User: Here are a nanobody and its target, a bacterial phage gp6-like head-tail connector protein.

Target: MAHDYTDELKRKLNITWDDAATDARIADILAQAPDIIATRLGLPIPEGSTASDAIAADPEAHALLISYCYYAWNHAEDAFWQSYLMDVYTIQNRIAVDAFLEGGGFDAP

Starting nanobody: QVQLVESGGGLVQAGGSLRLSCAASGRAYRILIMGWFRQAPGKEREFVAAIGRYKLTTYYADSVKGRFTISRDNAKNTVYLQMNSLKPEDTAVYYCAAARVRRDVENPESYDYWGQGTQVTVSS

Folding the sequences together gives this model.
Amino acid sequence: MAHDYTDELKRKLNITWDDAATDARIADILAQAPDIIATRLGLPIPEGSTASDAIAADPEAHALLISYCYYAWNHAEDAFWQSYLMDVYTIQNRIAVDAFLEGGGFDAP
Amino acid sequence: QVQLVESGGGLVQAGGSLRLSCAASGRAYRILIMGWFRQAPGKEREFVAAIGRYKLTTYYADSVKGRFTISRDNAKNTVYLQMNSLKPEDTAVYYCAAARVRRDVENPESYDYWGQGTQVTVSS
């Protein structure tokens, strides 16, 4: 079962009401945002898993996803990428190093 | 830092099953290899199984292949060991171990963090 970010995003947006148009817009954002973030970060997705689950397992990617969705809700995706440039580079580098070290790093057989 | 807590041990009859869990806390998402070792009285600590974080590659000692299954839920930072077809020879304290870097997964010295252990006793 893929992780569901809906309630968390509603809390970030201060949405406390039920509204079909709001729910549909959140669903549209969340249909694409996890793949966008995972791809940009180079986050590996194990076979049989989803970008949503891989992001949920990574607190830094998770925080980045929620921030991205906040900006997407406000039609400000370009501002997100500019504001989070260094956070994205830092997370990208961590993921690349960790994947290298899982393969055995410099001591790989 | 990372702390590991095992659970699920107990007494079971030969041929039975147990499922061990090991929950990692702290900066556990940086743990690349999680695994299980066991130690029977008077014996050295012995490799059982290990699993990687991203590819979920599994490693098993020959003595448990086909009977034990290791799995990992990264969202919960938890590793599981499903132990089926248990034998009296499987009786031991089972230890969860974690490594930030993959080295020789069968070598206890490759692991940076260890749990306190959980007793598994298989009666005939």
């Amino acid at each position: 079962m893929a992780h569901d970010y809906t309630d968390e995003l509603k809390r970030k947006l201060n949405i406390t009401w039920d509204d079909a148009a709001t729910d549909a817009r959140i669903a549209d954002i969340l249909a694409q945002a996890p793949d966008i973030i995972a791809t940009r970060l180079g986050l590996p997705i194990p076979e049989g898993s989803t970008a949503s689950d891989a992001i949920a397992a990574d607190p830094e990617a998770h925080a980045l996803l929620i921030s991205y969705c906040y900006y997407a809700w406000n039609h400000a995706e370009d501002a997100f990428w500019q504001s989070y440039l260094m956070d994205v580079y830092t997370i990208q580098n961590r993921i690349a190093v960790d994947a290298f070290l899982e393969g055995g790093g410099f001591d790989a057989p | 830092q990372v702390q590991l807590v095992e659970s699920g041990g107990g007494l079971v009859q030969a041929g039975g099953s147990l499922r061990l869990s090991c929950a990692a806390s702290g900066r556990a998402y940086r743990i690349l290899i999680m695994g299980w070792f066991r130690q029977a009285p008077g014996k050295e600590r012995e490799f059982v199984a290990a699993i990687g974080r991203y590819k979920l590659t599994t490693y098993y000692a020959d003595s448990v292949k086909g009977r034990f299954t290791i799995s990992r839920d990264n969202a919960k930072n938890t590793v599981y060991l499903q132990m089926n077809s248990l034998k009296p020879e499987d009786t031991a304290v089972y230890y969860c171990a974690a490594a930030r870097v993959r080295r020789d997964v069968e070598n206890p010295e490759s692991y940076d963090y260890w749990g306190q252990g959980t007793q598994v006793t298989v009666s005939s």

How does it sit?

Model: All structures and binding changes here are computed, not measured. Numbering runs sequentially along each chain, without an antibody scheme.

The nanobody's loops meet a helical stretch from target Arg94 to Glu102. In CDR1, Tyr29 lies against target Pro59 and Arg94, while Arg30 forms a salt bridge with target Asp98. CDR2 hydrogen-bonds through its backbone to target Glu102, and CDR3 meets target Leu101 through Gly104. This design starts as the current lead.

User: Binder Tyr54 contacts target Pro44, Asp98 and Glu102, and binder Leu56 rests on target Pro46. Is Tyr54Lys + Leu56Ile likely to harm binding?

Model: Yes, it is likely very harmful, and no reliable pose emerges. Flexible lysine may be a poor substitute for a broad ring, though either edit could be responsible.

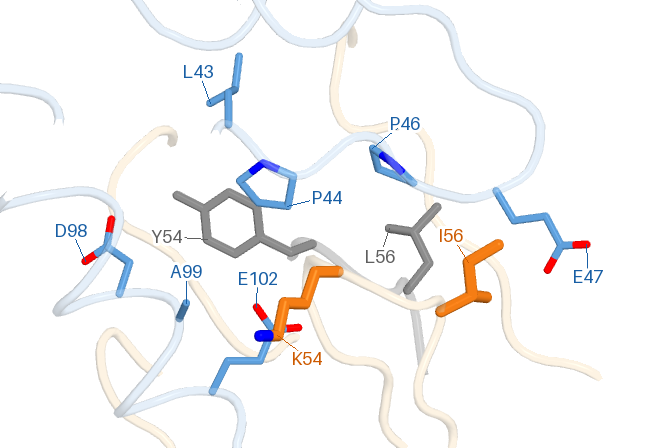
Tyr54Lys + Leu56Ile near target Pro44, Pro46 and Glu102, with old side chains gray, new ones orange and target residues blue. Dashes in these pictures mark polar contacts in a single prediction; a bond that most other predictions lack is treated as absent in the text.

User: Binder Tyr29 meets target Pro59 and Arg94, Gly52 grazes target Glu102, and Arg102 hydrogen-bonds to the target backbone at 101–103. Would Tyr29Phe + Gly52Tyr + Arg102Glu hurt the interaction?

Model: Yes, it likely hurts badly, leaving the placement uncertain. Tyrosine may not fit where glycine was, and the new glutamate may repel target Glu102.

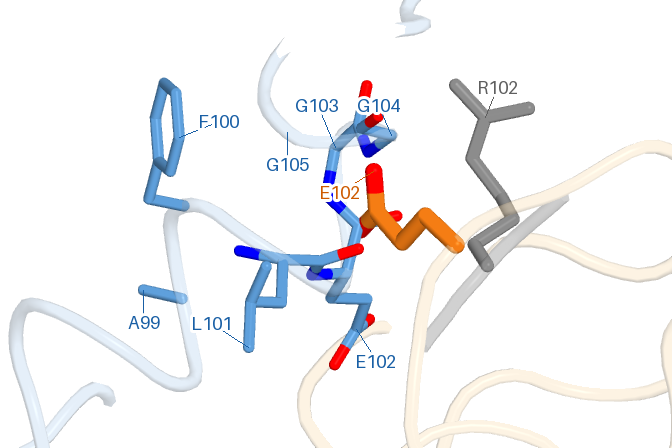
Arg102Glu, laid onto the earlier pose, near target Leu101, Glu102 and Gly103.

User: Binder Val101 touches target Leu101, with Tyr29 and Arg102 placed as before. What affinity change is expected for Tyr29Trp + Val101Ile + Arg102Asn?

Model: A predicted increase, making this the current lead. Trp29 spans target Asp58, Pro59, Glu60 and Arg94. Ile101 still meets target Leu101, and Asn102 keeps the hydrogen bonds to target Leu101 and Glu102 but loses Gly103. The larger ring plausibly helps by covering more surface, though this design cannot apportion credit.

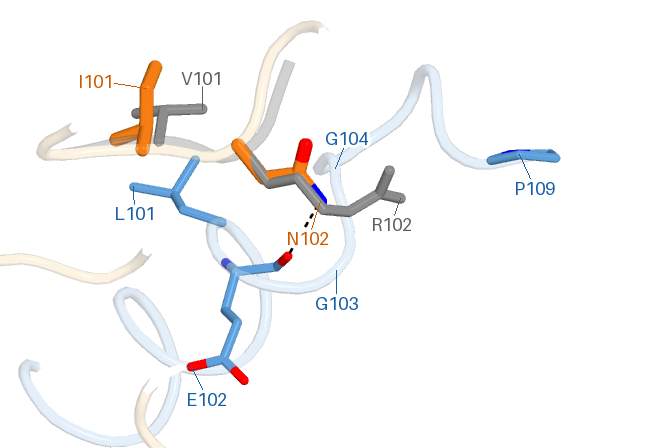
Arg102Asn + Val101Ile beside target Leu101, Glu102 and Gly104.

User: Binder Leu32 contacts target Asp98, Leu101 and Glu102, which also lies near binder Gly52 and Tyr54. Is Leu32Gly + Gly52Asp + Tyr54Val favourable?

Model: No, it is predicted to be strongly unfavourable, with no dependable docking. Two contacting side chains shrink while an acid arrives near target Glu102, and any of these could matter.

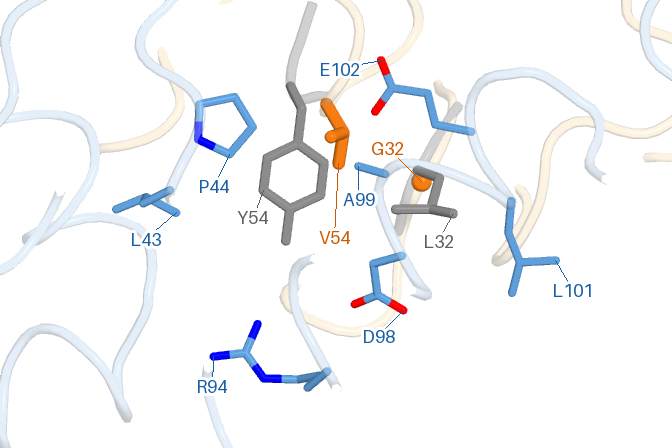
Tyr54Val + Leu32Gly, laid onto the earlier pose, near target Pro44, Asp98 and Leu101.

User: Binder Arg53 hydrogen-bonds to the backbone of target Ala57 and, through its own backbone, to target Glu102. True or false: Arg53Ile changes binding very little.

Model: False; predicted binding deteriorates sharply, and the pose becomes unreliable. Isoleucine's side chain cannot donate hydrogen bonds, and it removes a positive charge that probably suits this acidic surface.

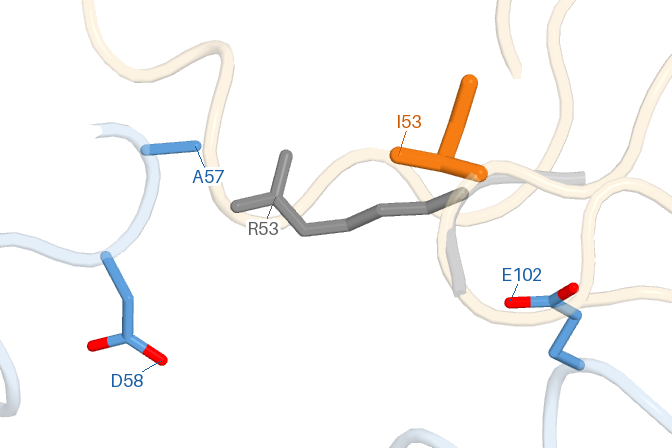
Arg53Ile near target Ala57, Asp58 and Glu102.

User: Binder Leu32, Arg53 and Lys55 all contact target Glu102. Is Leu32Glu + Arg53Ile + Lys55Ser predicted to improve on the current lead?

Model: No, it is a large step backward, without a credible pose. Arg53Ile is damaging alone, so this says little about the others, although an acid between target Asp98 and Glu102 looks poorly suited.

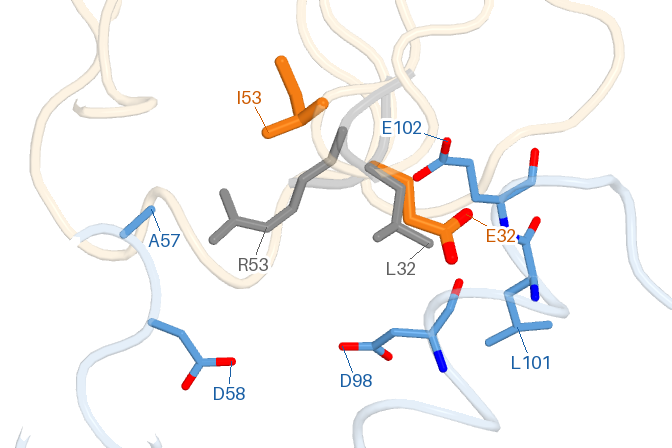
Leu32Glu + Arg53Ile, laid onto the earlier pose, near target Ala57, Asp98 and Glu102.

User: Binder Trp29 covers target Asp58, Pro59, Glu60 and Arg94. Is Trp29Tyr likely to be harmful?

Model: Yes, likely harmful. Tyrosine holds only target Pro59. This single reversal shows that tryptophan contributes in the predictions, probably through its wider ring.

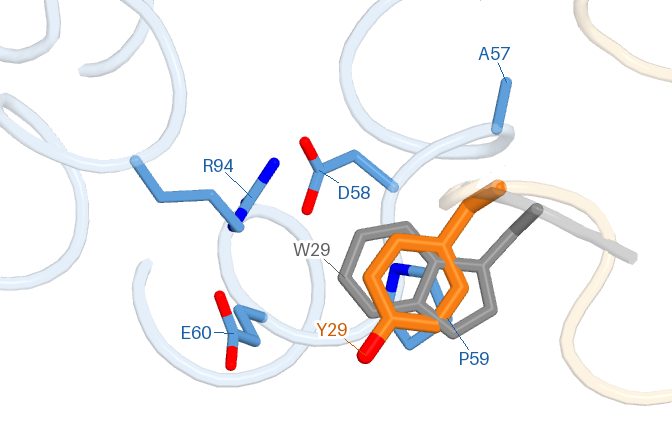
Trp29Tyr beside target Asp58, Pro59, Glu60 and Arg94.

User: Binder Arg30 pairs with target Asp98 but also lies against the like-charged target Arg94. Would Arg30Glu hurt the interaction?

Model: Yes, it likely hurts severely, and no convincing arrangement remains. Glutamate could in principle pair with target Arg94, but losing the salt bridge and facing Asp98 with another acid apparently matters more.

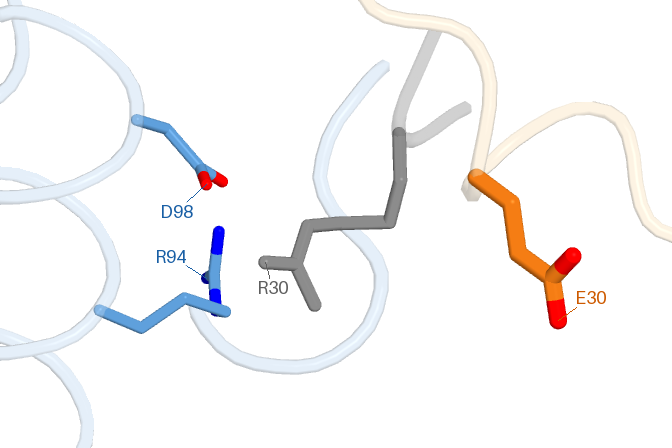
Arg30Glu near target Arg94 and Asp98.

User: Back at binder Trp29, over the patch around target Pro59, what affinity change is expected for Trp29Gly?

Model: A large predicted decrease, with the placement in doubt. Tryptophan, tyrosine and glycine rank in order of size, suggesting that this patch rewards broad coverage.

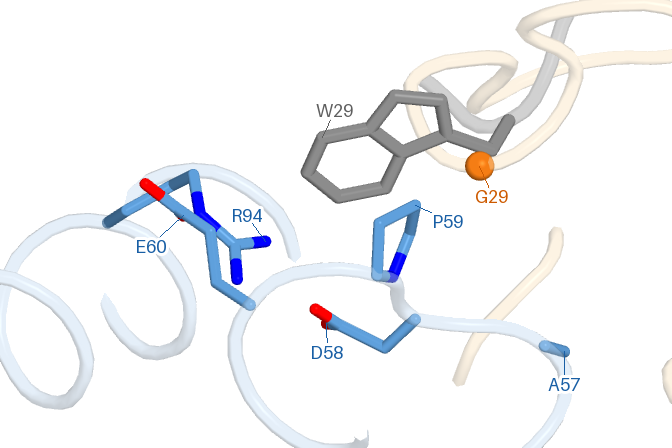
Trp29Gly near target Asp58, Pro59, Glu60 and Arg94.

User: Binder Leu32 touches target Asp98, Leu101 and Glu102, and binder Leu56 touches target Pro46. Is Leu32Val + Leu56Gly favourable?

Model: Yes, it is predicted to be favourable and becomes the current lead. Val32 keeps target Asp98 and Glu102, while Gly56 only brushes Glu102. Binder Tyr54 gains target Ala99, and framework Asn74 gains target Ser49 and Asp53. Meanwhile, binder Trp29 loses target Glu60, and Asn102 loses target Gly104. Smaller side chains may let the nanobody settle differently, but neither edit is isolated.

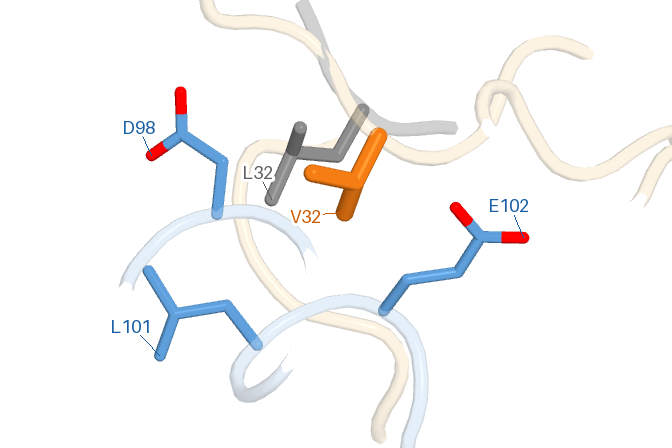
Leu32Val beside target Asp98, Leu101 and Glu102.

User: Binder Arg53 now bonds only to target Glu102, and Asn102 bonds to the backbone of target Leu101 and Glu102. True or false: Arg53Lys + Asn102Leu changes binding very little.

Model: False; predicted binding deteriorates greatly. Lys53 merely skims the target, and Leu102 keeps the bond to target Leu101 but not to Glu102. Those two lost hydrogen bonds may outweigh the gains elsewhere, which include a salt bridge from binder Arg100 to target Asp98.

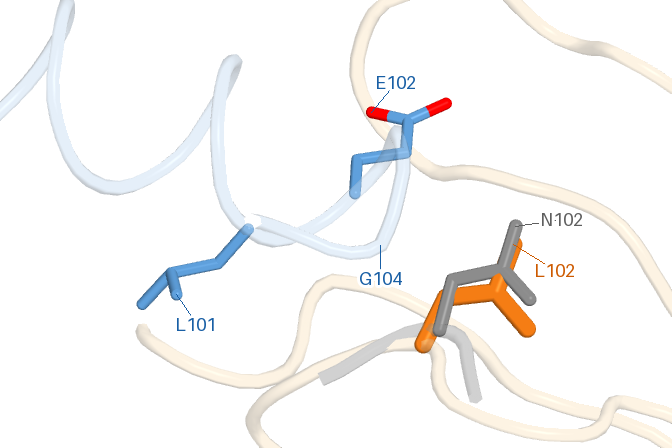
Asn102Leu beside target Leu101, Glu102 and Gly104.

User: Binder Arg30 pairs with target Asp98, Arg100 grazes target Leu101, and Ile101 rests against it. Is Arg30Phe + Arg100Tyr + Ile101Arg predicted to be an improvement?

Model: No, it is a major step backward, with no trustworthy pose. Removing the salt bridge and placing a charge against target Leu101 are both plausible causes.

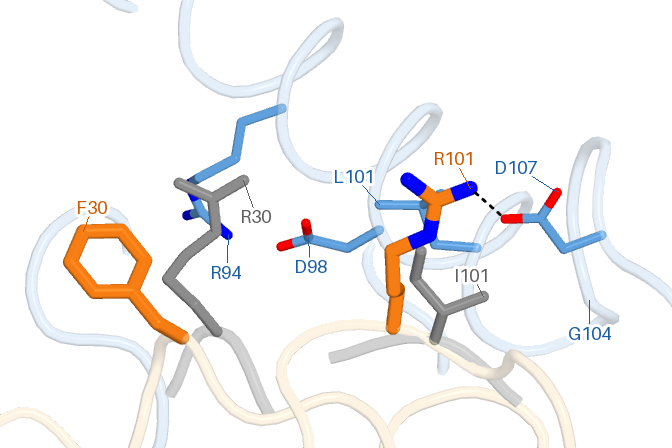
Ile101Arg + Arg30Phe near target Arg94, Asp98 and Leu101.

User: Binder Glu106, in CDR3, has no consistent target contact. Is Glu106Asp likely to be harmful?

Model: Yes, likely very harmful, and the docking becomes uncertain. The contacts do not explain this; the shorter side chain might disturb the loop's shape.

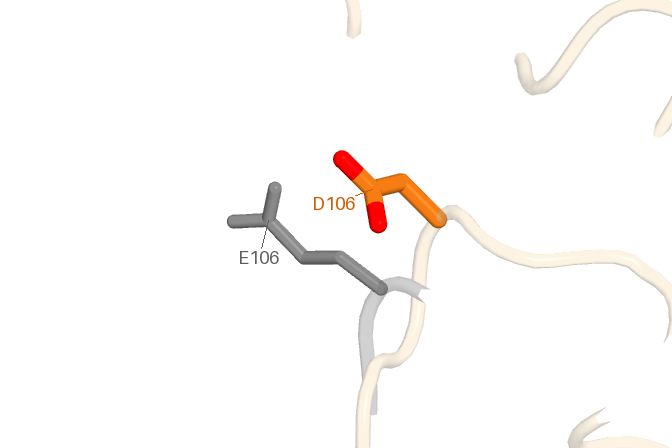
Glu106Asp, with no target residue close enough to draw.

User: Binder Val32 touches target Asp98 and Glu102, and the backbones of Arg53 and Lys55 bond to that glutamate. Would Val32Met + Arg53Gly + Lys55Gly hurt?

Model: Yes, it likely hurts badly, yielding no reliable complex. Glycines can still make backbone bonds, but they may loosen CDR2, and two positive charges disappear. Methionine's share is unknown.

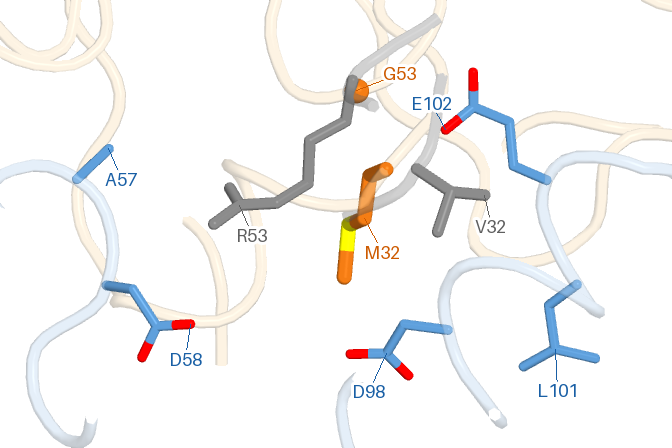
Arg53Gly + Val32Met, laid onto the earlier pose, near target Ala57, Asp98 and Glu102.

User: Binder Val32 and Asn102 both contact target Glu102, and Arg100 lies near target Leu101. What affinity change is expected for Val32Ala + Arg100Phe + Asn102Asp?

Model: A steep predicted decrease, with the pose unresolved. Among several possible causes, aspartate lacks asparagine's hydrogen-bond donor and brings negative charge near target Glu102.

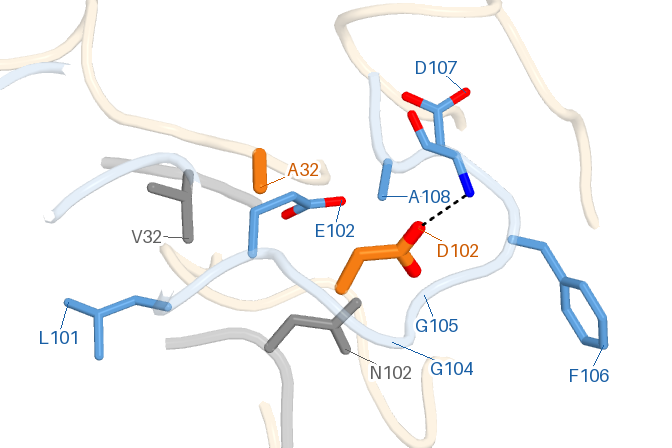
Asn102Asp + Val32Ala near target Leu101, Glu102 and Asp107.

User: Binder Arg30 pairs with target Asp98, and Arg53's backbone bonds to target Glu102. Is Arg30Tyr + Arg53Pro favourable?

Model: No, it is predicted to be highly unfavourable and cannot be placed reliably. Tyrosine cannot form the salt bridge and proline has no backbone NH to donate, so both contacts are probably compromised.

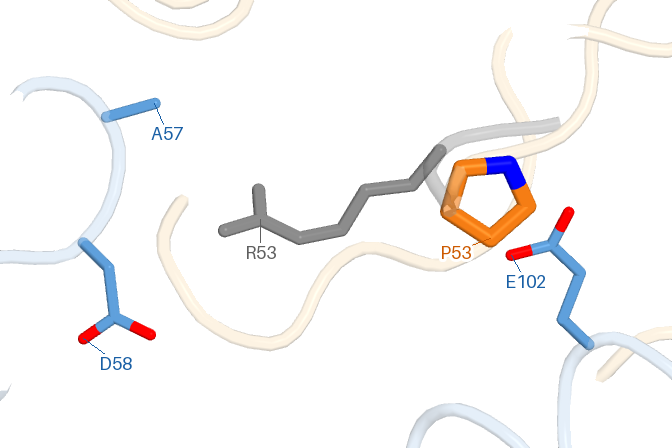
Arg53Pro, laid onto the earlier pose, near target Ala57, Asp58 and Glu102.

User: Binder Arg30 and Val32 both lie against target Asp98. True or false: Arg30Trp + Val32His changes binding very little.

Model: False; predicted binding falls sharply, and no clear pose survives. The salt-bridging arginine is gone again, and two rings may crowd the target helix.

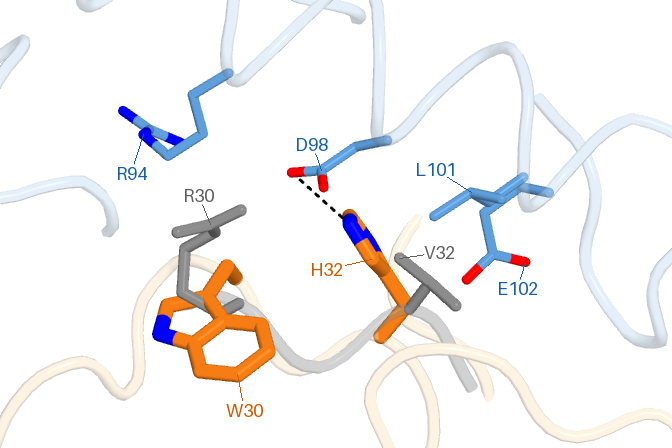
Val32His + Arg30Trp near target Arg94, Asp98 and Glu102.

User: Binder Gly56 only brushes target Glu102. Is Gly56Ser predicted to be an improvement?

Model: Yes, an improvement, and it becomes the current lead. Ser56 lightly touches target Pro46 and Glu102, and binder Arg100 gains a salt bridge to target Asp98. Serine's own contacts explain little, so it may act by steadying CDR2.

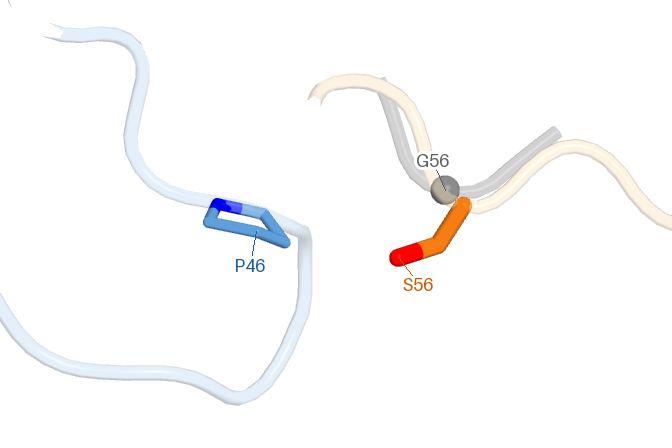
Gly56Ser beside target Pro46.

User: Binder Tyr54 contacts target Pro44, Asp98 and Ala99, while Ser56 and Asn102 adjoin target Glu102. Is Tyr54Phe + Ser56Glu + Asn102Asp likely to be harmful?

Model: Yes, likely very harmful, with no dependable placement. Two new acids near target Glu102 suggest repulsion, though the lost tyrosine hydroxyl could also matter.

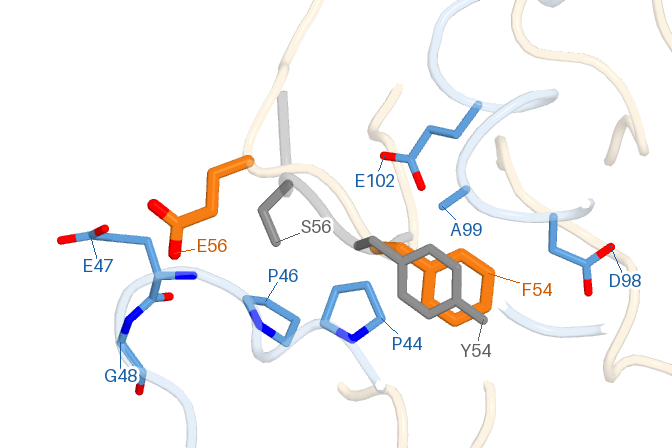
Tyr54Phe + Ser56Glu, laid onto the earlier pose, near target Pro44, Pro46 and Glu102.

User: Which design comes out best overall?

Model: The one carrying Tyr29Trp + Leu32Val + Leu56Ser + Val101Ile + Arg102Asn. Its modelled interface is confident, and it is predicted to bind far better than the start.

Final nanobody: QVQLVESGGGLVQAGGSLRLSCAASGRAWRIVIMGWFRQAPGKEREFVAAIGRYKSTTYYADSVKGRFTISRDNAKNTVYLQMNSLKPEDTAVYYCAAARINRDVENPESYDYWGQGTQVTVSS

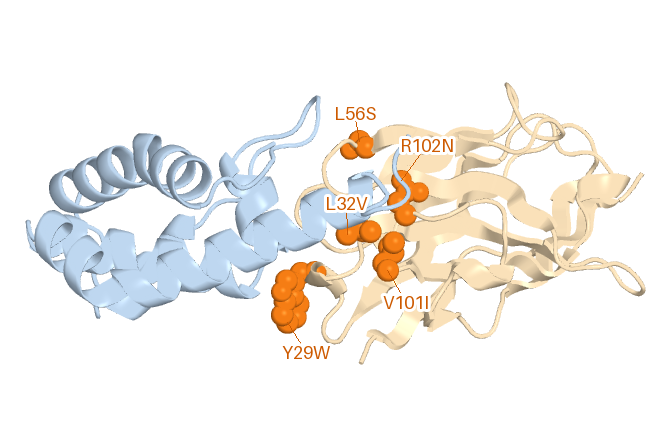
The whole final complex, with the target pale blue, the binder pale orange and side chains that differ from the start as orange spheres.

User: What does this target want from a binder?

Model: The predictions favor positive charge and hydrogen-bond donors facing its acidic residues. Binder Arg30 and Arg100 pair with target Asp98, and Arg103 with target Asp107. The backbone of binder Arg53, Tyr54 and Lys55 holds target Glu102, while Asn102 bonds to the target backbone at Leu101 and Glu102.

Around those bonds, they favor a broad ring at binder position 29, where tryptophan covers target Asp58 and Pro59. The best design also keeps Tyr54 against target Pro44 and Ala99, hydrophobic Ile101 against target Leu101, and compact Val32 and Ser56. Framework Asn74, Ala75 and Asn77 extend the interface across target Ser49, Asp53 and Ala57.

They disfavor shrinking binder Trp29, replacing Arg30 or Arg53, and even shortening Glu106, which makes no steady contact. New acids near target Asp98 or Glu102 and replacements for binder Tyr54 also fare poorly, though that evidence comes mostly from combined edits.